The starting design is an 88-residue minibinder whose three helices all reach its target, a nucleotidyltransferase family protein from Planctomycetota. All structures and binding effects described here are model predictions, not experimental findings.

Target: MSMTPDFRLFEVLTRHGVPFVVVGGHAVNFHGFIRGTEDTDVLWIRSPAAEAGLRGALEELAAEYIGNEIDPATGIESTHRVTEAFIRAERLMMLCTSAGFLDLFDYVPGYPSVPVRTVWEAGIDLDGVRFASLEWLRKLKQAAGRPKDLLDLEHLPPAGDSPNDR

Starting design: PPLTESEKFVIAFMAKLIRYIVRNNPAFSGGEGAYERAADAILDAAYEDGRMSRRRDRRRQRLEPDEEEDEEFRRKVARIRAILLRLQ

Computed backbone of the complex, before any changes:
């Protein structure tokens, strides 16, 4: 049993060579407003090599994708095998894994003309795990606009507090 | 028992994250005990995330909450805390 399931997701993705940038609640924690999160959210940079790496990572994590239908035998959402075709086709993968729930985006939510690489390049690397910059985290939260996102915005430091941006 | 390579990665990563937060977050910067406070905040968040993940997994399998698993998980978090404090 994993001691910190969400951080294990970062370890496995990294070891399998998947380029990703952490967003969502873990990025909020990284920037100093520390609180529990529901899921792990990452943006990843798609390429044939990254797809192969992701397949290996998801196999190790025993990942299945979460469908829209309720399984009458269990009373909860159906889950399905992750196939190579699924990985190639799906822009948002909502997954249950042995290390927790993982949402993988190959796009920047709310900013359709911005490639993931832009957010990734602006990010902050901590020991091989890249976190969204404060500026991008705030932009993503503003675009989402849910009450929890607005609460996060209230508690995050101003974008100008970084050494080079402040 | 000995730590797996994955567990070593996670613990080392957590220590670096905590130091980063202390160095860069005014709420934690300065003062005695800043590392310990940030470590406790991170562990509290991770404990809730892990506990909720296990409960969701058991619901998906139509299993009841398991108090022994929760207590075992809490003991593991306490072991991680001790290691993190040594790694300051």
């Amino acid at each position: 049993m994993s001691m910190t399931p969400d951080f294990r997701l970062f370890e496995v993705l990294t070891r399998h060579g998947v380029p990703f940038v952490v967003v969502g609640g873990h990025a909020v924690n990284f920037h100093g407003f520390i609180r529990g999160t529901e899921d792990t959210d990452v943006l990843w940079i798609r390429s044939p090599a990254a797809e192969a790496g992701l397949r290996g990572a998801l196999e190790e994590l025993a990942a299945e994708y979460i469908g829209n239908e309720i399984d009458p035998a269990t009373g909860i959402e159906s889950t399905h095998r992750v196939t190579e075709a699924f990985i190639r086709a799906e822009r948002l993968m909502m997954l249950c894994t042995s290390a927790g729930f993982l949402d993988l985006f190959d796009y920047v939510p709310g900013y359709p003309s911005v490639p993931v690489r832009t957010v990734w390049e602006a990010g902050i690397d901590l020991d091989g795990v890249r976190f969204a910059s404060l500026e991008w985290l705030r932009k993503l939260k503003q675009a989402a606009g849910r009450p929890k996102d607005l609460l996060d915005l209230e508690h995050l430091p101003p974008a100008g507090d970084s050494p080079n941006d402040r | 028992p000995p730590l797996t390579e994955s567990e070593k990665f996670v613990i080392a990563f957590m220590a670096k994250l905590i130091r980063y937060i202390v160095r860069n977050n005014p709420a934690f910067s300065g003062g005695e005990g800043a590392y310990e406070r940030a470590a406790d905040a991170i562990l509290d968040a991770a404990y809730e995330d892990g506990r909720m993940s296990r409960r969701r997994d058991r619901r998906r399998q139509r299993l009841e909450p398991d108090e022994e698993e929760d207590e075992e998980f809490r003991r593991k978090v306490a072991r991680i805390r001790a290691i993190l404090l040594r790694l300051q």

Helix 1 lays binder V10, F13, M14 and L17 across a hydrophobic patch that includes target F7, F30, L126, V129 and F131. Helix 2 follows the target loop from I34 to T37 and continues to target F101. Helix 3 rests against target M3.

Each variant is compared with the reference, the best design so far, and its mutations are carried forward only if it becomes the new reference.

With A45I, in helix 2, computed binding goes down. Alanine sits against target R35, whereas isoleucine also touches target I34 and G36, and binder D49 loses packing and a hydrogen bond with target T37. The branched side chain probably crowds the loop enough to disturb the next helical turn.

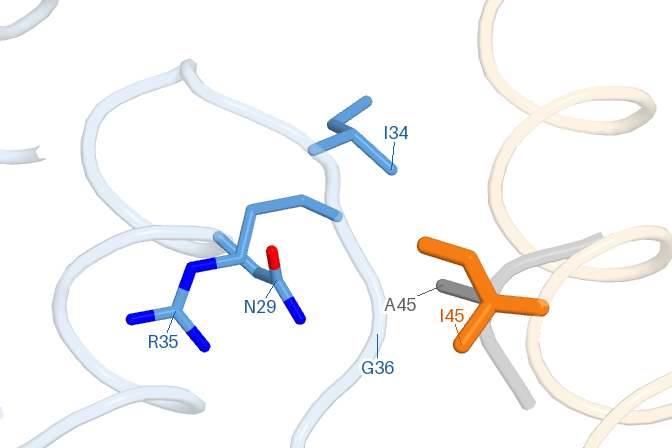
A45I beside target I34, R35 and G36, with the old side chain gray, the new one orange and target residues blue. The close-ups each come from a single predicted structure, whose polar contacts are dashed; only those that persist from model to model count as bonds in the text.

F9W, in helix 1, is predicted to bind better and becomes the reference. Phenylalanine leans only on target E11, while tryptophan also reaches target F10 and V129. The larger ring likely covers more of the hydrophobic patch's edge.

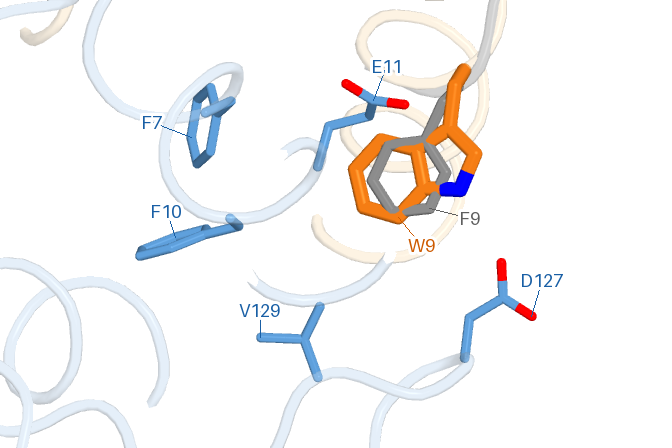
F9W with target F10, E11 and V129.

I42L leaves computed binding about level. This helix 2 side chain moves from target I34 to F7, and binder I21 picks up target F30, suggesting an even exchange of nonpolar contacts.

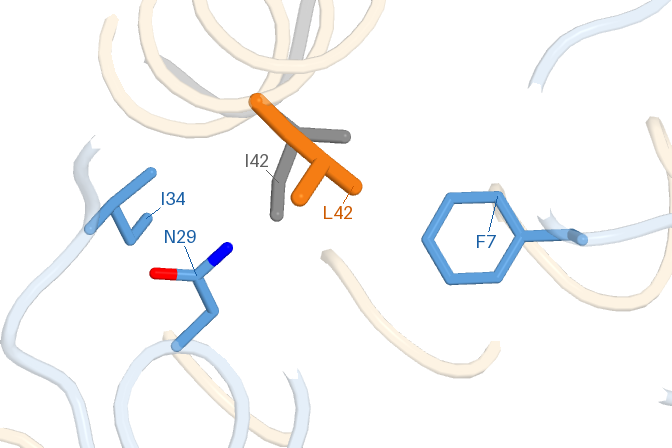
I42L with target F7, N29 and I34.

The N24L variant is predicted to bind worse. Asparagine, at the end of helix 1, has no steady partner in the reference. Leucine finds target P163, but binder Y20 loses target I124, a loss that may outweigh the gain.

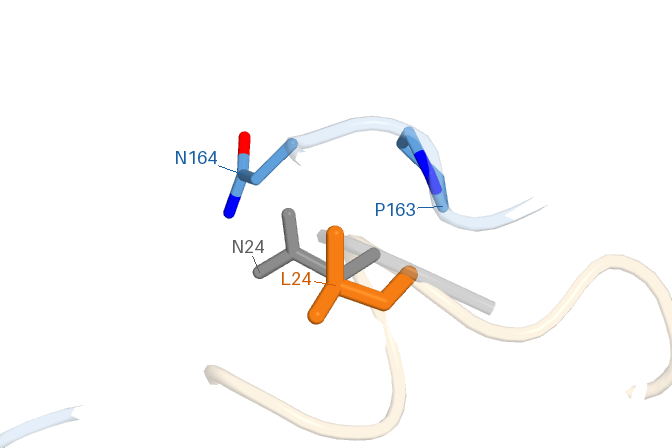
N24L near target P163 and N164.

Y20H makes little difference to computed binding. The smaller ring in helix 1 stays against target F30 and gives up target I124 for a hydrogen bond to target N164. The polar contact may roughly repay the lost packing.

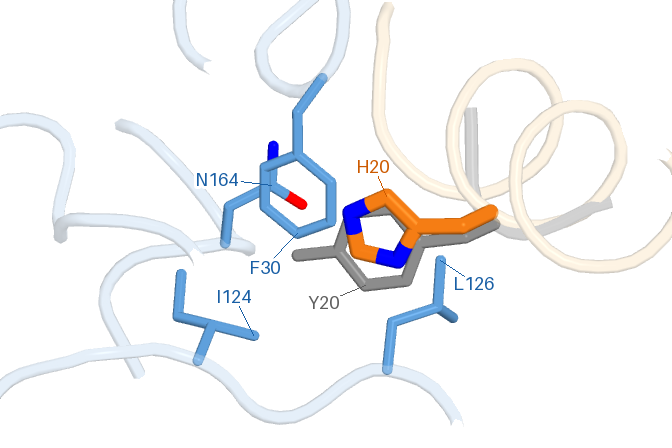
Y20H with target F30, I124 and N164.

For Y20H+I21H, computed binding goes up, and both mutations enter the reference. Binder H20 hydrogen-bonds to the backbone of target F30, and H21 to that of target N29. H21 also keeps isoleucine's contact with target I34 and adds F30. Elsewhere, binder R56 gains a salt bridge to target D39, while binder L17 and I42 lose some packing and D49 a hydrogen bond.

Histidine plausibly suits this spot because it can lie against nonpolar side chains while bonding to exposed backbone. Since Y20H alone is neutral, I21H appears to make the difference, though it may need H20 beside it.

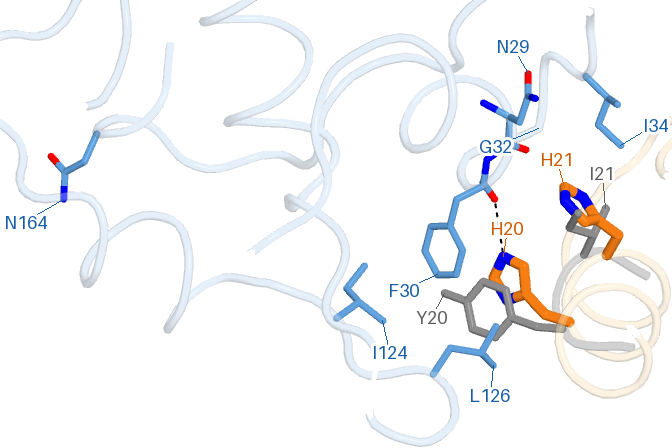
Y20H+I21H with target N29, F30 and I34.

W9K is predicted to bind about as well as the reference, so tryptophan stays. Lysine gives up target F10 and V129 and forms a salt bridge with target E11, although it also approaches the positive target R15. Binder E48 and M52 gain contact with target G36. Charge pairing seems a workable alternative to aromatic packing here.

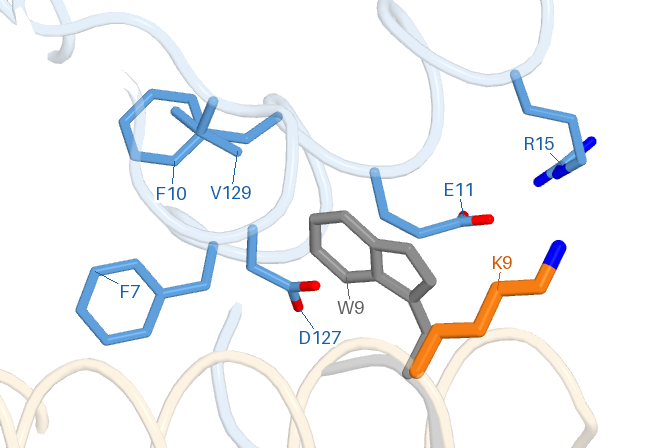
W9K with target F10, E11, R15 and V129.

D49S, in helix 2, sends computed binding up and is carried forward. Aspartate lies against target G36 and T37 but holds its negative charge near target D6. Serine gives up that packing and keeps the hydrogen bond to the T37 backbone, so relief of repulsion is a likely explanation. Other contacts shift both ways: binder R56 gains target E38, for example, while binder A41 loses target I34.

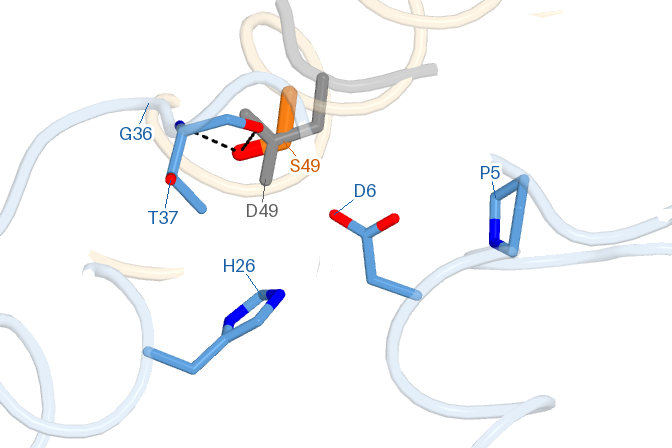
D49S with target D6, G36 and T37.

On this reference, I42L again leaves computed binding essentially unchanged. Isoleucine only grazes target I34, and leucine meets it more fully. Binder L17 and A41 regain contacts while K16 and R60 lose some, which may even things out.

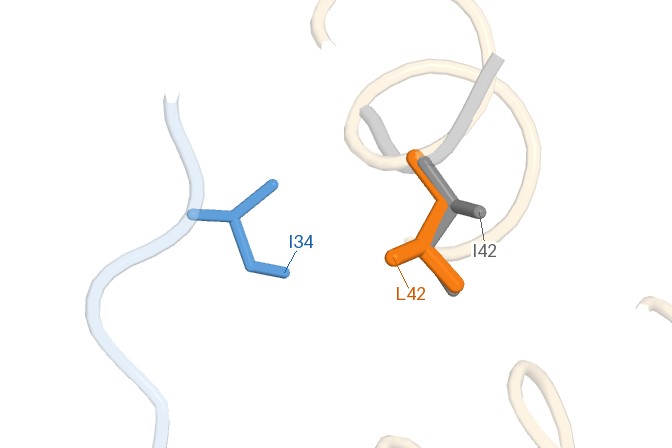
I42L beside target I34.

L17M+M52G+S53N is predicted to bind worse. In helix 1, methionine adds target F30 and F131 to leucine's contact with L126. In helix 2, asparagine settles against target F101, which serine only brushes, but glycine abandons methionine's contacts with target G36, T37 and E38. Binder R56 and R59 also lose their salt bridges to E38. The missing side chain and glycine's poor helix propensity make M52G a suspect, although no variant isolates it.

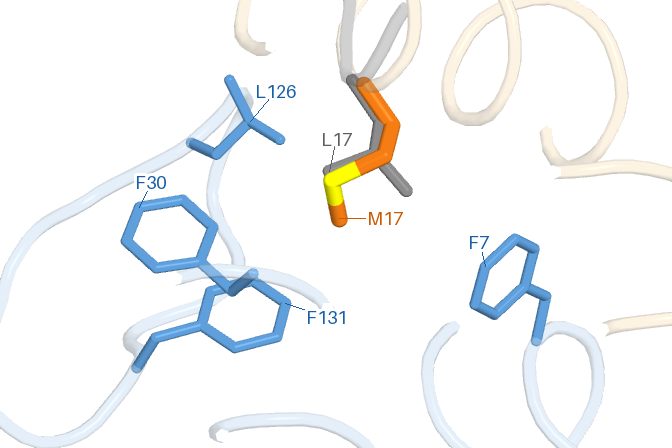
L17M with target F30, L126 and F131.

Computed binding also has R56V as a test in helix 2, and it goes down. Valine still touches target E38 and F101, but it cannot form arginine's salt bridges to target E38 and D39, and binder R59 loses its bridge to E38 too. This acidic stretch appears to favor a long, positive side chain.

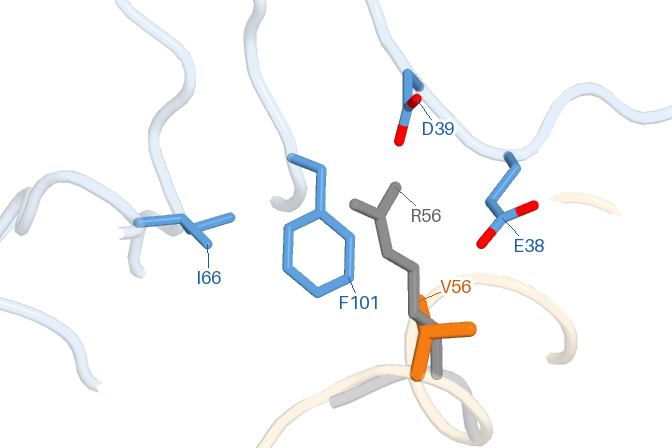
R56V with target E38, D39 and F101.

D57L+R62G brings no clear change in computed binding. Leucine rests on target F101 as aspartate does, and glycine, in the loop after helix 2, drops arginine's contact with target G75. Binder R60 gains packing with target I76 and polar bonds to E77, perhaps in compensation.

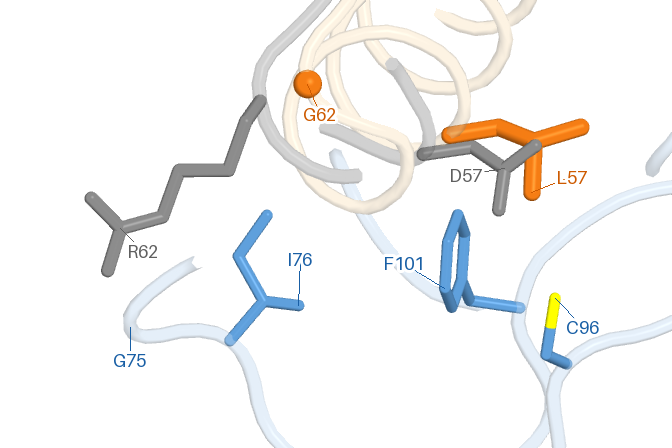
D57L+R62G with target G75, I76 and F101.

S53W+R62G+I80F is predicted to bind better and becomes the reference. Where serine hardly reaches the surface, tryptophan spreads over target M1, A99, G100 and F101. In helix 3, phenylalanine meets target T4 and P5 in place of isoleucine's contact with M3. Glycine leaves target G75 and only skims I76. The two aromatic rings plausibly help by covering loop surface that smaller side chains miss, but the mutations arrive together and none can take sole credit.

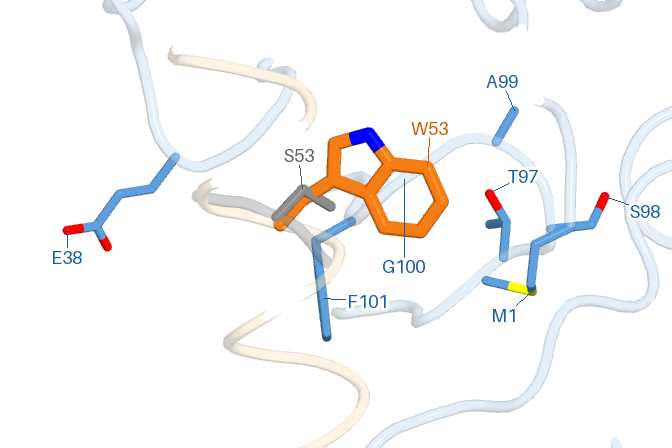
S53W with target M1, A99, G100 and F101.

With K16E+R23V+N24M, computed binding holds roughly steady. Glutamate forfeits lysine's salt bridge to target D127 but touches both D127 and L126. Methionine extends from target P163 to N164 and R166, and binder H20 gains a hydrogen bond to N164. Binder position 23 has no steady partner either way. The added contacts may offset the lost charge pair.

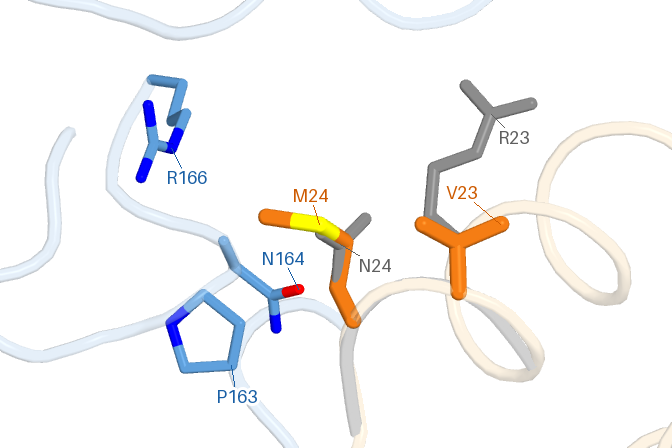
R23V+N24M with target P163, N164 and R166.

A46K, in helix 2, takes computed binding down. Alanine fits against target P5 and D6, whereas lysine reaches target T4 and F7 and forms a salt bridge with D6. Meanwhile, binder K76 and V77 lose target P5, and binder R54 loses its hydrogen bond to the backbone of target S2. Despite the attractive charge, the long side chain probably unsettles the target's N-terminal segment.

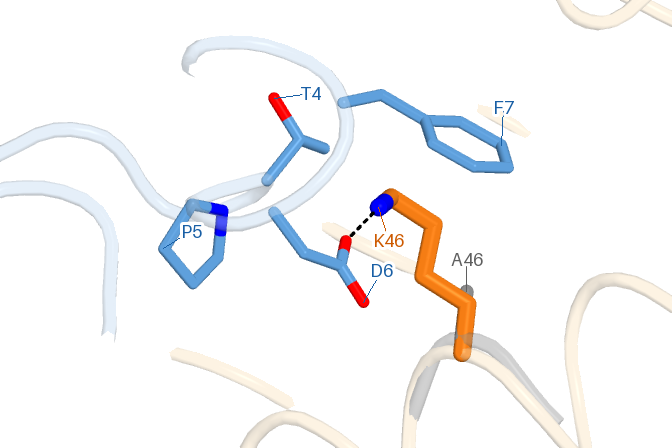
A46K with target T4, P5, D6 and F7.

The W9H+R23Y+A46H variant is predicted to bind worse. Binder H9 keeps only target E11, with neither tryptophan's reach to F10 and V129 nor lysine's salt bridge. Binder H46 retains target P5 but loses D6, and Y23, like arginine, finds no steady partner. Binder S6 also loses its hydrogen bond to target E11, and binder W53 trades target M1 for S98. Either histidine could be responsible, as the effects are not separated.

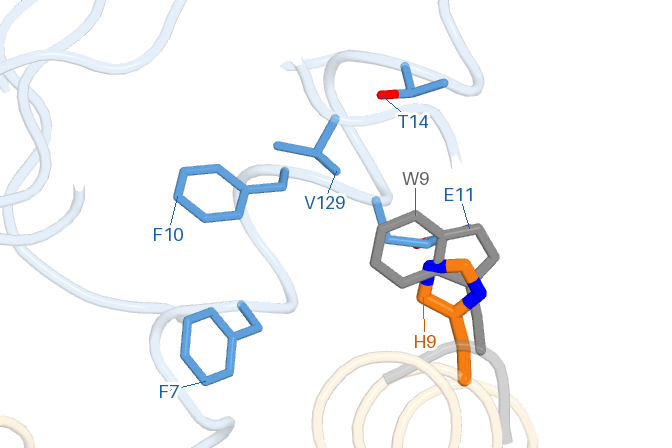
W9H with target F10, E11 and V129.

The best design overall is the start with F9W+Y20H+I21H+D49S+S53W+R62G+I80F. It is predicted to bind far better than the starting design, and its interface is modelled with confidence.

Final design: PPLTESEKWVIAFMAKLIRHHVRNNPAFSGGEGAYERAADAILDAAYESGRMWRRRDRRRQGLEPDEEEDEEFRRKVARFRAILLRLQ

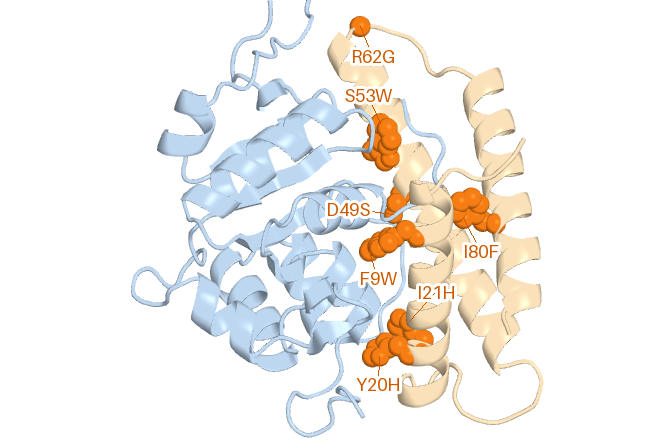
The final complex, with the target pale blue, the binder pale orange and side chains that differ from the start as orange spheres.

The predictions favor a binder that covers the patch around target F7 and L126 with nonpolar side chains at binder positions 10, 13, 14 and 17. At one edge, position 9 does well with tryptophan, or with lysine paired to target E11. At the other, histidines at 20 and 21 combine packing with hydrogen bonds to the target backbone.

Along helix 2, they favor a small, neutral hydrogen-bonding residue at 49 and arginine at 56, facing target E38 and D39. Methionine at 52 and large aromatics at 53 and, in helix 3, at 80 also look useful, though that evidence comes only from combined mutations.

The predictions argue against negative charge near target D6, leucine at binder position 24, and bulk in place of the alanines at 45 and 46. A larger side chain that gains a local contact can still lower computed binding when its neighbors lose theirs.